A nanobody against a Flavobacteriaceae STAS/SEC14 domain-containing protein

The target is a STAS/SEC14 domain-containing protein from Flavobacteriaceae: MLTPSIHTTYLKEVLLDFGKIHIYNNFMLAEINEEIVLDMEKCAQIVNISEIYFRHKNFAYITLRRNSYSVDPIIYLEVSHIKNLKAFAIVSSKETDYYNIKIEKHFLQKPLEIFQTVPEAIAWVETIL

The starting nanobody, numbered sequentially along its chain, is: QVQLVESGGGLVQAGGSLTLSCVASGRTLKYYSMGWFRQAPGKEREFVAAISWSDGSTNYADSVKGRFTISRDDAKNTVYLQMNSLKPEETAVYYCAALFGSELERVRNNPSYWGQGTQVTVSS

Predicted structure:
């Protein structure tokens, strides 16, 4: 049995017009602004960031949903093609996010789970990476 | 869904030139990096050229550098391959390919969408 990494190393914050991305050694932590629609253009910006920092290693995407925003579901089909994206975690205390994850799981062909806290999401993605 | 359709293939004499086009439908190519590949009879498909959507950077197979040029026109949802000084060994079916994102190495290695191909025949 391989021992999971317990060392989480913060690298950088990337500010976007629609949110911010915290870059760690093995995952991105996204915080998207209130009332944003994540469309193809915005998704392409996030993917560009992942291509810079995770070019030759596996990574996970963790979204901290403190704000209400929507995601164009076609985006999940496209990001499913990213071979080194291994896990997708949602952190939310909102009951609507819990019920809506079924729709997101329909489109995303990656492991996808929802958690109450960021540490829980990190622990989970480490079991997959 | 992205559909890619190549055109512009045909018969050309060695030393000649040919321009291939690849038109996309279903979605804009604006956020997709694009590539050209080719497959000669009895051979493995090989990379020819790629172009990134984000900064227009390009990558070419060594065998075609200086003779082939990849370009894109996002308003026409089209990618092009200008082929100059063609050689008989470049006879092949040429394929257009696409991948969402900007990384050229990824479109070179693992594109998500493929066209049906267009035949290029270079006579000696």
């Amino acid at each position: 049995m391989l021992t999971p990494s317990i060392h989480t190393t913060y690298l950088k914050e990337v500010l976007l017009d629609f949110g911010k991305i915290h870059i760690y050694n093995n995952f991105m932590l996204a915080e998207i602004n209130e009332e944003i629609v994540l469309d193809m253009e915005k998704c392409a910006q996030i993917v560009n960031i992942s291509e810079i920092y995770f070019r030759h290693k596996n990574f996970a995407y963790i979204t901290l949903r403190r704000n209400s925003y929507s995601v164009d579901p076609i985006i999940y089909l496209e990001v499913s093609h990213i071979k080194n994206l291994k896990a997708f975690a949602i952190v939310s205390s909102k009951e609507t996010d819990y019920y809506n994850i079924k729709i997101e799981k329909h489109f995303l062909q990656k492991p996808l789970e929802i958690f109450q806290t960021v540490p829980e999401a990190i622990a989970w993605v480490e079991t997959i990476l | 869904q992205v559909q890619l359709v190549e055109s512009g293939g045909g018969l050309v004499q060695a030393g000649g030139s040919l321009t291939l086009s690849c038109v996309a439908s279903g979605r804009t190519l604006k956020y997709y990096s694009m590539g050209w590949f080719r497959q000669a009879p009895g051979k493995e498909r090989e990379f020819v050229a790629a172009i990134s959507w984000s900064d227009g950077s390009t990558n070419y197979a060594d065998s075609v550098k200086g003779r082939f040029t990849i370009s894109r026109d996002d308003a026409k949802n089209t990618v092009y391959l200008q082929m100059n000084s063609l050689k008989p060994e470049e006879t092949a079916v040429y394929y257009c390919a696409a991948l969402f994102g900007s990384e050229l190495e990824r479109v070179r290695n693992n594109p998500s969408y493929w066209g049906q191909g267009t035949q290029v025949t270079v006579s000696s």

Every structure and effect described here is a model's prediction, and none has been verified by experiment.

Round 1. We begin with Y31M in the nanobody's CDR1, where the tyrosine lies against M40, E41 and A44 on a target helix. Predicted affinity decreases sharply. The model can no longer place the nanobody with confidence, so we have no new contacts to read. A flexible methionine is probably a poor substitute for a broad, rigid ring on this surface. The starting design remains our reference, the best so far.

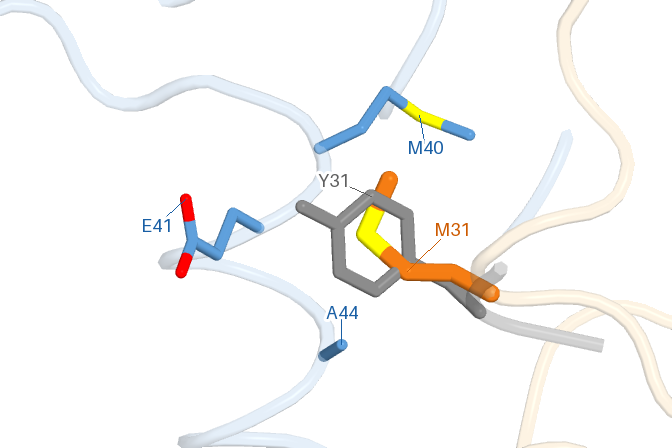
Y31M beside target M40, E41 and A44, with the old side chain in gray, the new one in orange and the target's residues in blue. In every panel, a dashed line is a polar contact in that particular model; the text follows the consensus of the predictions, so the two can differ.

Round 2. Y31K puts a positive charge in place of the same tyrosine, whose target neighbors include the acidic E41. This is predicted to weaken binding greatly, and again no reliable pose emerges. A nearby opposite charge seems unable to make up for the ring's packing over target M40 and A44.

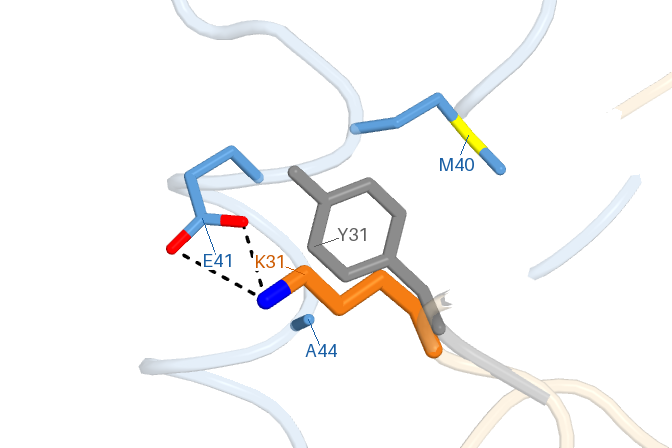
Y31K with target M40, E41 and A44.

Round 3. We move to CDR3 for Y113V. This tyrosine hydrogen-bonds to the target's E78 and rests against both E78 and H81. The modelled interaction gets weaker. Valine makes no lasting contact with the target, presumably because it is too short to reach and has no group to offer the carboxylate.

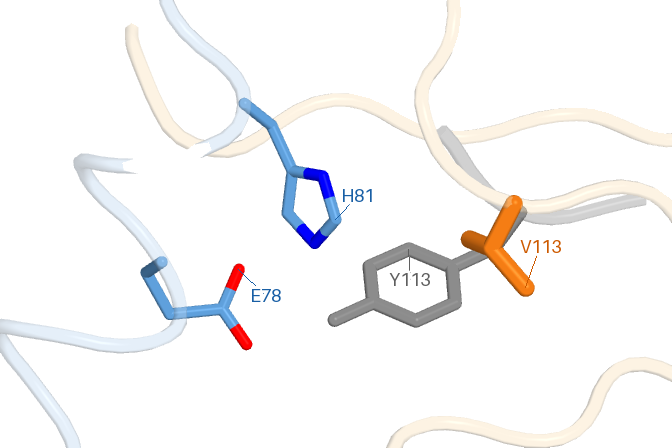
Y113V with target E78 and H81.

Round 4. N110Y, also in CDR3, replaces an asparagine that touches and hydrogen-bonds to K83 in a target loop. The modelled interface improves. The tyrosine still packs against K83, although the hydrogen bond is gone. Lysine has a long hydrocarbon stem, and an aromatic face along it may be worth more than a polar bond that competes with water. N110Y is carried forward in the new reference.

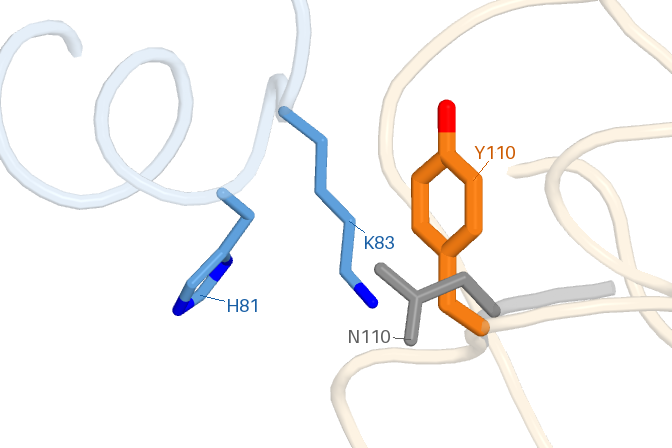
N110Y with target H81 and K83.

Round 5. Y31F removes just the hydroxyl from the CDR1 ring that covers target M40, E41 and A44. The mutation is expected to hurt, though less than methionine or lysine did in their rounds. Phenylalanine touches the same target residues, which suggests that the ring does much of the work. The contacts don't explain why the hydroxyl matters, and we keep tyrosine.

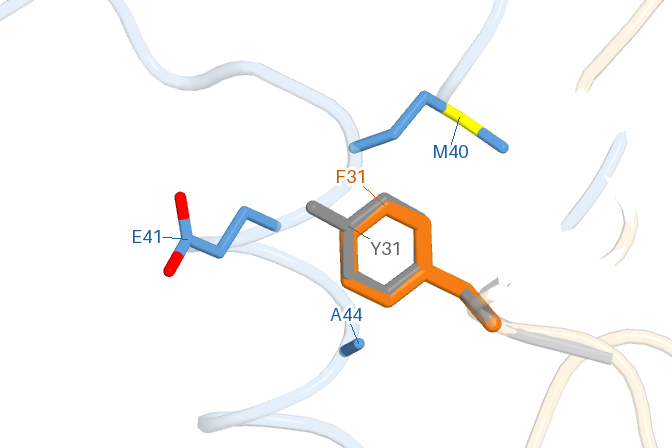
Y31F with target M40, E41 and A44.

Round 6. Now we take L29F+G101S+E103Y. In CDR1, L29 has no stable contact with the target, and in CDR3, G101 only grazes target V47 and E51. The nanobody's E103 packs against target E51 and R55, with a backbone hydrogen bond to the first and a salt bridge to the second. Predicted affinity increases. F29 stays clear of the target, S101 gains a hydrogen bond to E51, and Y103 keeps the packing while giving up both polar links. The serine's bond may help, as may removing a negative charge beside target E51, but we cannot assign the credit. All three mutations enter the reference.

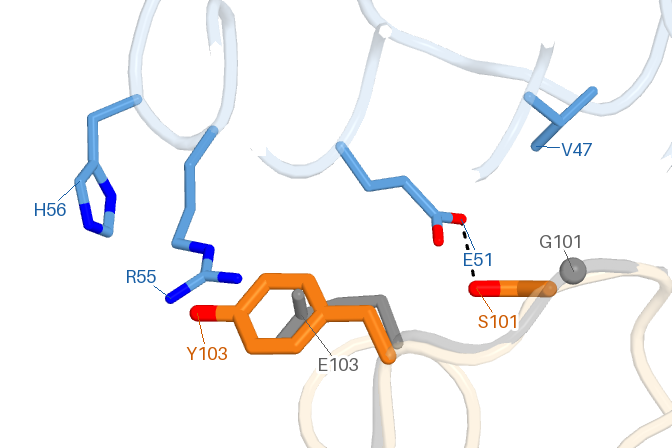
E103Y and G101S with target V47, E51, R55 and H56.

Round 7. Next is S102D+Y103G+Y113V, all in CDR3. S102 hydrogen-bonds to target N48 and E51, reaching E51 through its backbone as well. Y103 lies on target E51 and R55, and Y113 engages target E78 and H81. The modelled interface deteriorates badly, leaving no trustworthy pose. Y113V was already unfavorable alone. In addition, aspartate could repel E51, and glycine has no side chain to pack with, though their separate costs are unknown.

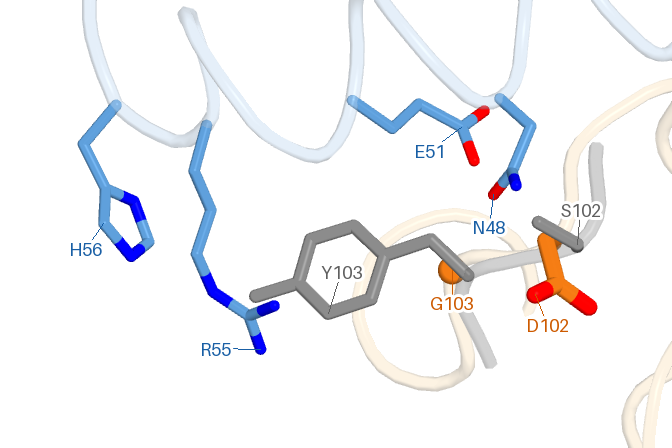
S102D and Y103G with target N48, E51, R55 and H56.

Round 8. S102L alone changes the small CDR3 residue that bonds to N48 and E51 on the target helix. Here the predicted affinity decreases steeply, and the model cannot settle on a binding position. Leucine has no side-chain hydrogen-bond donor and may also crowd the helix. This spot appears to suit a small, neutral, polar residue, so serine stays.

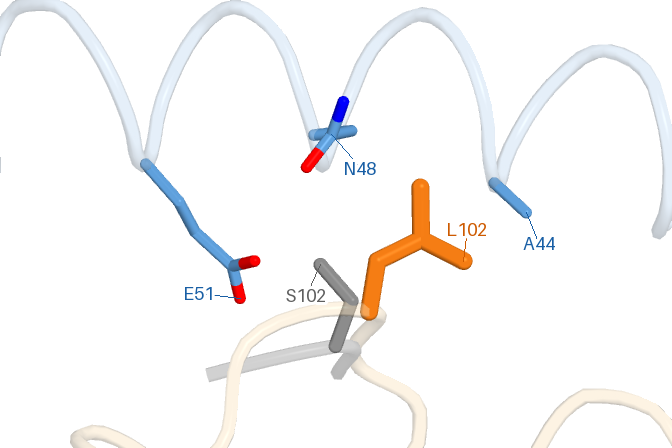
S102L with target A44, N48 and E51.

Round 9. Y103K+S112A+Y113N alters both parts of the CDR3 contact. Y103 packs on target E51 and R55, S112 touches and hydrogen-bonds to target H81, and Y113 bonds to target E78 while covering E78 and H81. Together these are expected to hurt considerably. K103 contacts only E51, A112 touches H81 without a bond, and N113 keeps the bond to E78 but loses the packing.

Elsewhere, the salt bridges from nanobody R27 to target E78 and from nanobody R106 to target E51 disappear. Nanobody F100 picks up target V79, and nanobody E105 pairs with target R55. The losses probably outweigh these gains, but no single mutation can be blamed, and the reference stands.

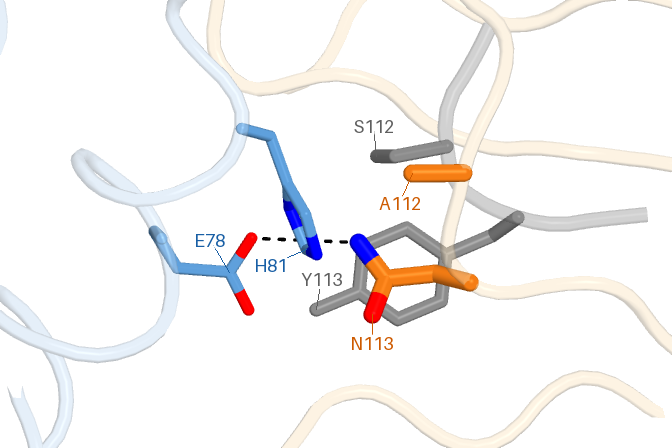
Y113N and S112A with target E78 and H81.

Round 10. Y113Q offers a flexible amide in place of the ring that sits on target E78 and H81 and bonds to E78. The modelled interaction becomes weaker. Glutamine only brushes H81, and the neighboring nanobody S112 loses its own hydrogen bond to that histidine. Polarity alone seems insufficient, perhaps because the ring both supplies packing and holds the hydroxyl in place.

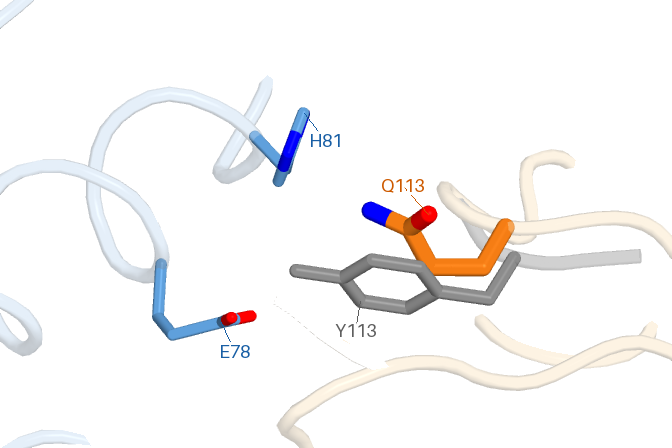
Y113Q with target E78 and H81.

Round 11. Consider Y32D+R106M+Y113F. In CDR1, Y32 packs on target M40 and E78 and hydrogen-bonds to E78. In CDR3, R106 forms a salt bridge with target E51 and a hydrogen bond with target N84, while Y113 supplies another bond to E78 and touches H81. The combination is predicted to weaken binding severely, and the nanobody's placement becomes uncertain. Plausibly, E78 loses both tyrosine donors and faces a new negative charge, while methionine cannot reproduce the arginine's polar contacts. We cannot separate those effects.

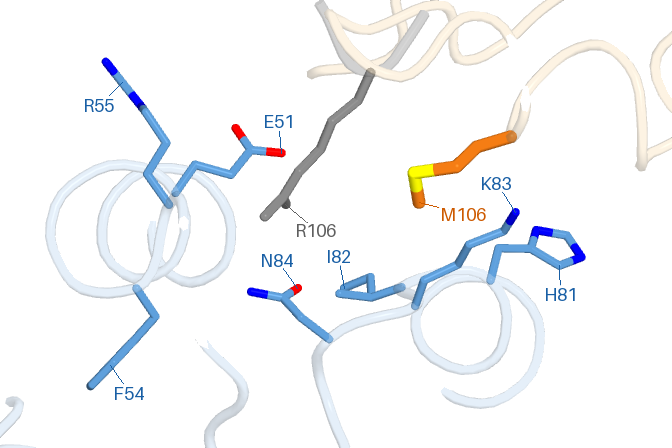
R106M, laid onto the earlier design's pose, with target E51, F54, R55, H81, I82, K83 and N84.

Round 12. Y113F by itself keeps the ring that packs on target E78 and H81 and removes the hydroxyl that bonds to E78. The modelled interface deteriorates. Phenylalanine still touches H81, but contact with E78 is lost, as is the bond from nanobody S112 to H81. Taken with valine and glutamine, this suggests that the position needs both ring and hydroxyl.

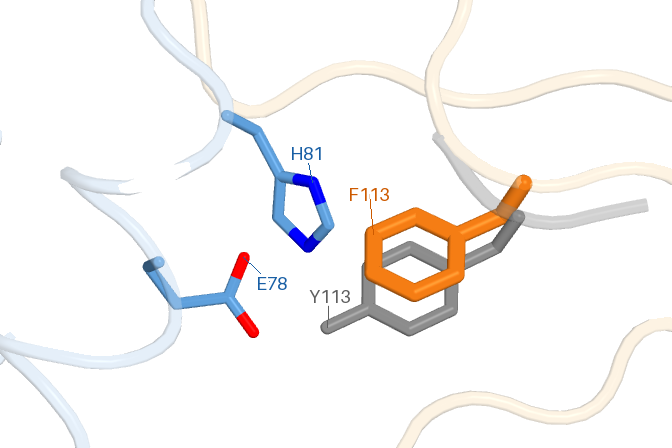
Y113F with target E78 and H81.

Round 13. F100T changes the CDR3 phenylalanine that nestles among target M40, C43, A44 and E78. The modelled interaction gets much weaker, with no dependable pose to inspect. That patch is largely nonpolar, and a short, partly polar threonine would probably leave much of it unfilled.

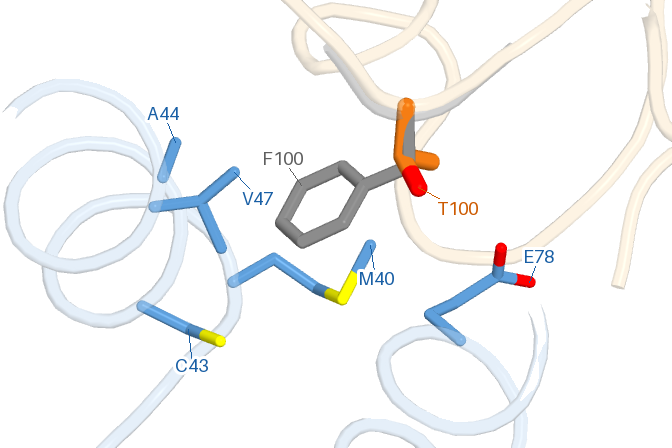
F100T, laid onto the earlier design's pose, with target M40, C43, A44, V47 and E78.

Round 14. W53S+F100M+Y103D replaces three aromatic residues. W53 in CDR2 rests on target A44, F100 meets target M40, C43, A44 and E78, and Y103 covers target E51 and R55. We see a large decrease in predicted affinity. S53 makes no persistent contact, M100 retains only M40 and E78, and D103 trades its packing for a salt bridge to R55. The links from nanobody R27 to target E78 and from nanobody S112 to target H81 also vanish. The combined loss of packing is a likely cause, and the reference is unchanged.

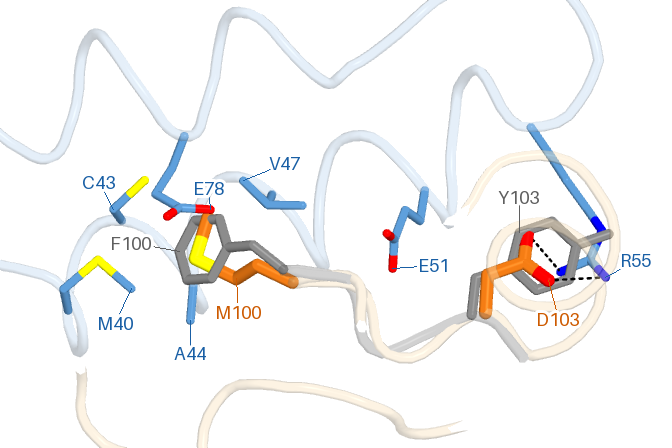
F100M and Y103D with target M40, C43, A44, V47, E51, R55 and E78.

Round 15. Y103L puts a branched aliphatic side chain in place of the CDR3 ring lying on target E51 and R55. This is predicted to strengthen binding. Leucine packs against both residues, and nanobody E105 gains a salt bridge to R55. The smaller side chain may cover the hydrocarbon parts of the two target residues while leaving room for that charge pair. We adopt it in the reference.

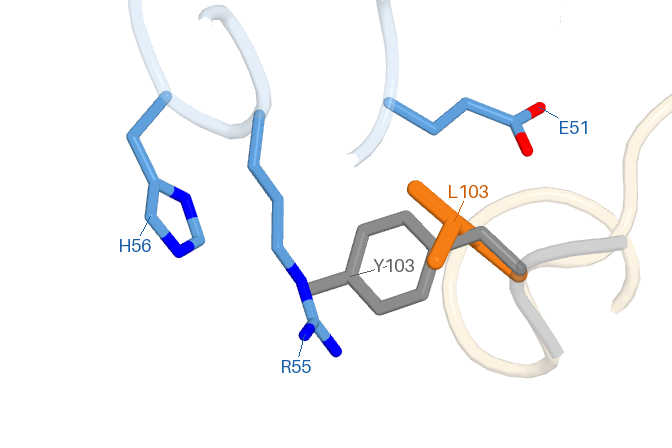
Y103L with target E51, R55 and H56.

Round 16. L103K places a positive charge where the nanobody's leucine touches both the acidic E51 and the basic R55 of the target. It is expected to hurt substantially. Lysine still packs on E51, but no longer on R55, and its charge now sits close to that arginine. Repulsion and lost packing are the likely reasons, so leucine stays.

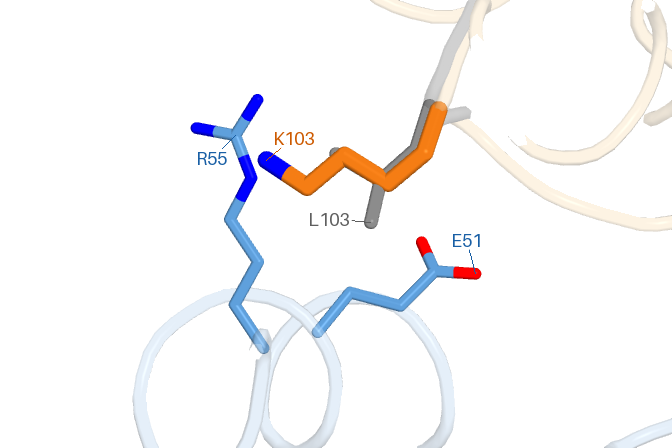
L103K with target E51 and R55.

Round 17. E105Q neutralizes the CDR3 glutamate that forms a salt bridge with target R55, while barely changing its shape. Predicted affinity decreases. Glutamine holds no consistent contact with the target, which suggests that the charge is what makes this position useful. We keep glutamate.

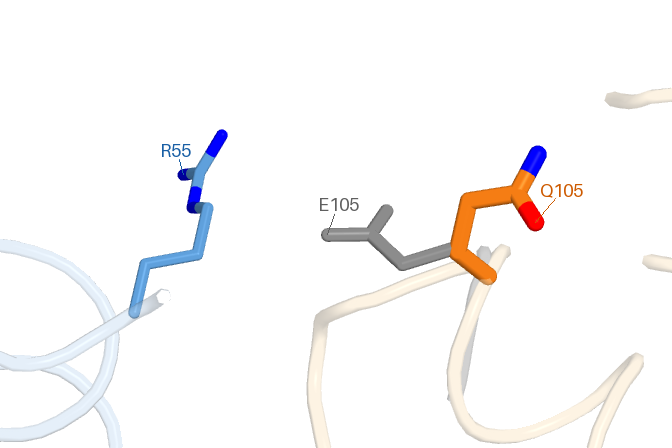
E105Q with target R55.

The best design overall is the reference from round 15. It differs from the start by L29F+G101S+E103L+N110Y, its interface is modelled with confidence, and its predicted affinity is much higher.

Its sequence is: QVQLVESGGGLVQAGGSLTLSCVASGRTFKYYSMGWFRQAPGKEREFVAAISWSDGSTNYADSVKGRFTISRDDAKNTVYLQMNSLKPEETAVYYCAALFSSLLERVRNYPSYWGQGTQVTVSS

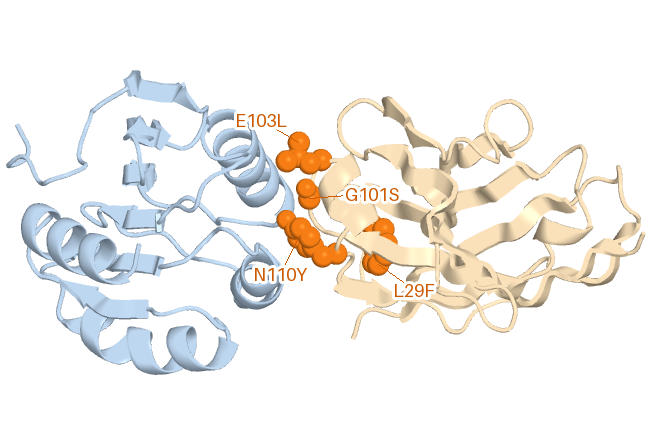
The whole final complex, with the target in pale blue, the nanobody in pale orange and the side chains that differ from the start as orange spheres.

So what does this target want from a binder? Around its helical M40, C43 and A44, the predictions favor aromatic packing, with tyrosine at nanobody position 31 and phenylalanine at 100. Nanobody W53 also covers A44, though it was never changed alone. Target E78 is held by the nanobody's R27, Y32 and Y113. The evidence is clearest at 113, where ring and hydroxyl both appear necessary, with nanobody S112 bonding to target H81 alongside.

Near target E51, the predictions favor small hydrogen-bond donors, namely serine at nanobody position 102 and possibly at 101. Across target E51 and R55 they favor a neutral leucine at 103, with a negative charge at 105 to pair with R55. Nanobody R106 finishes with hydrogen bonds to target N84 and the backbone of R55, and tyrosine at 110 is preferred to asparagine against target K83.

The things to avoid, according to the model, are removing the rings at nanobody positions 31 and 100, dropping the hydroxyls at 31 and 113, putting a bulky nonpolar residue at 102, bringing a positive charge up to target R55 from 103, and neutralizing 105.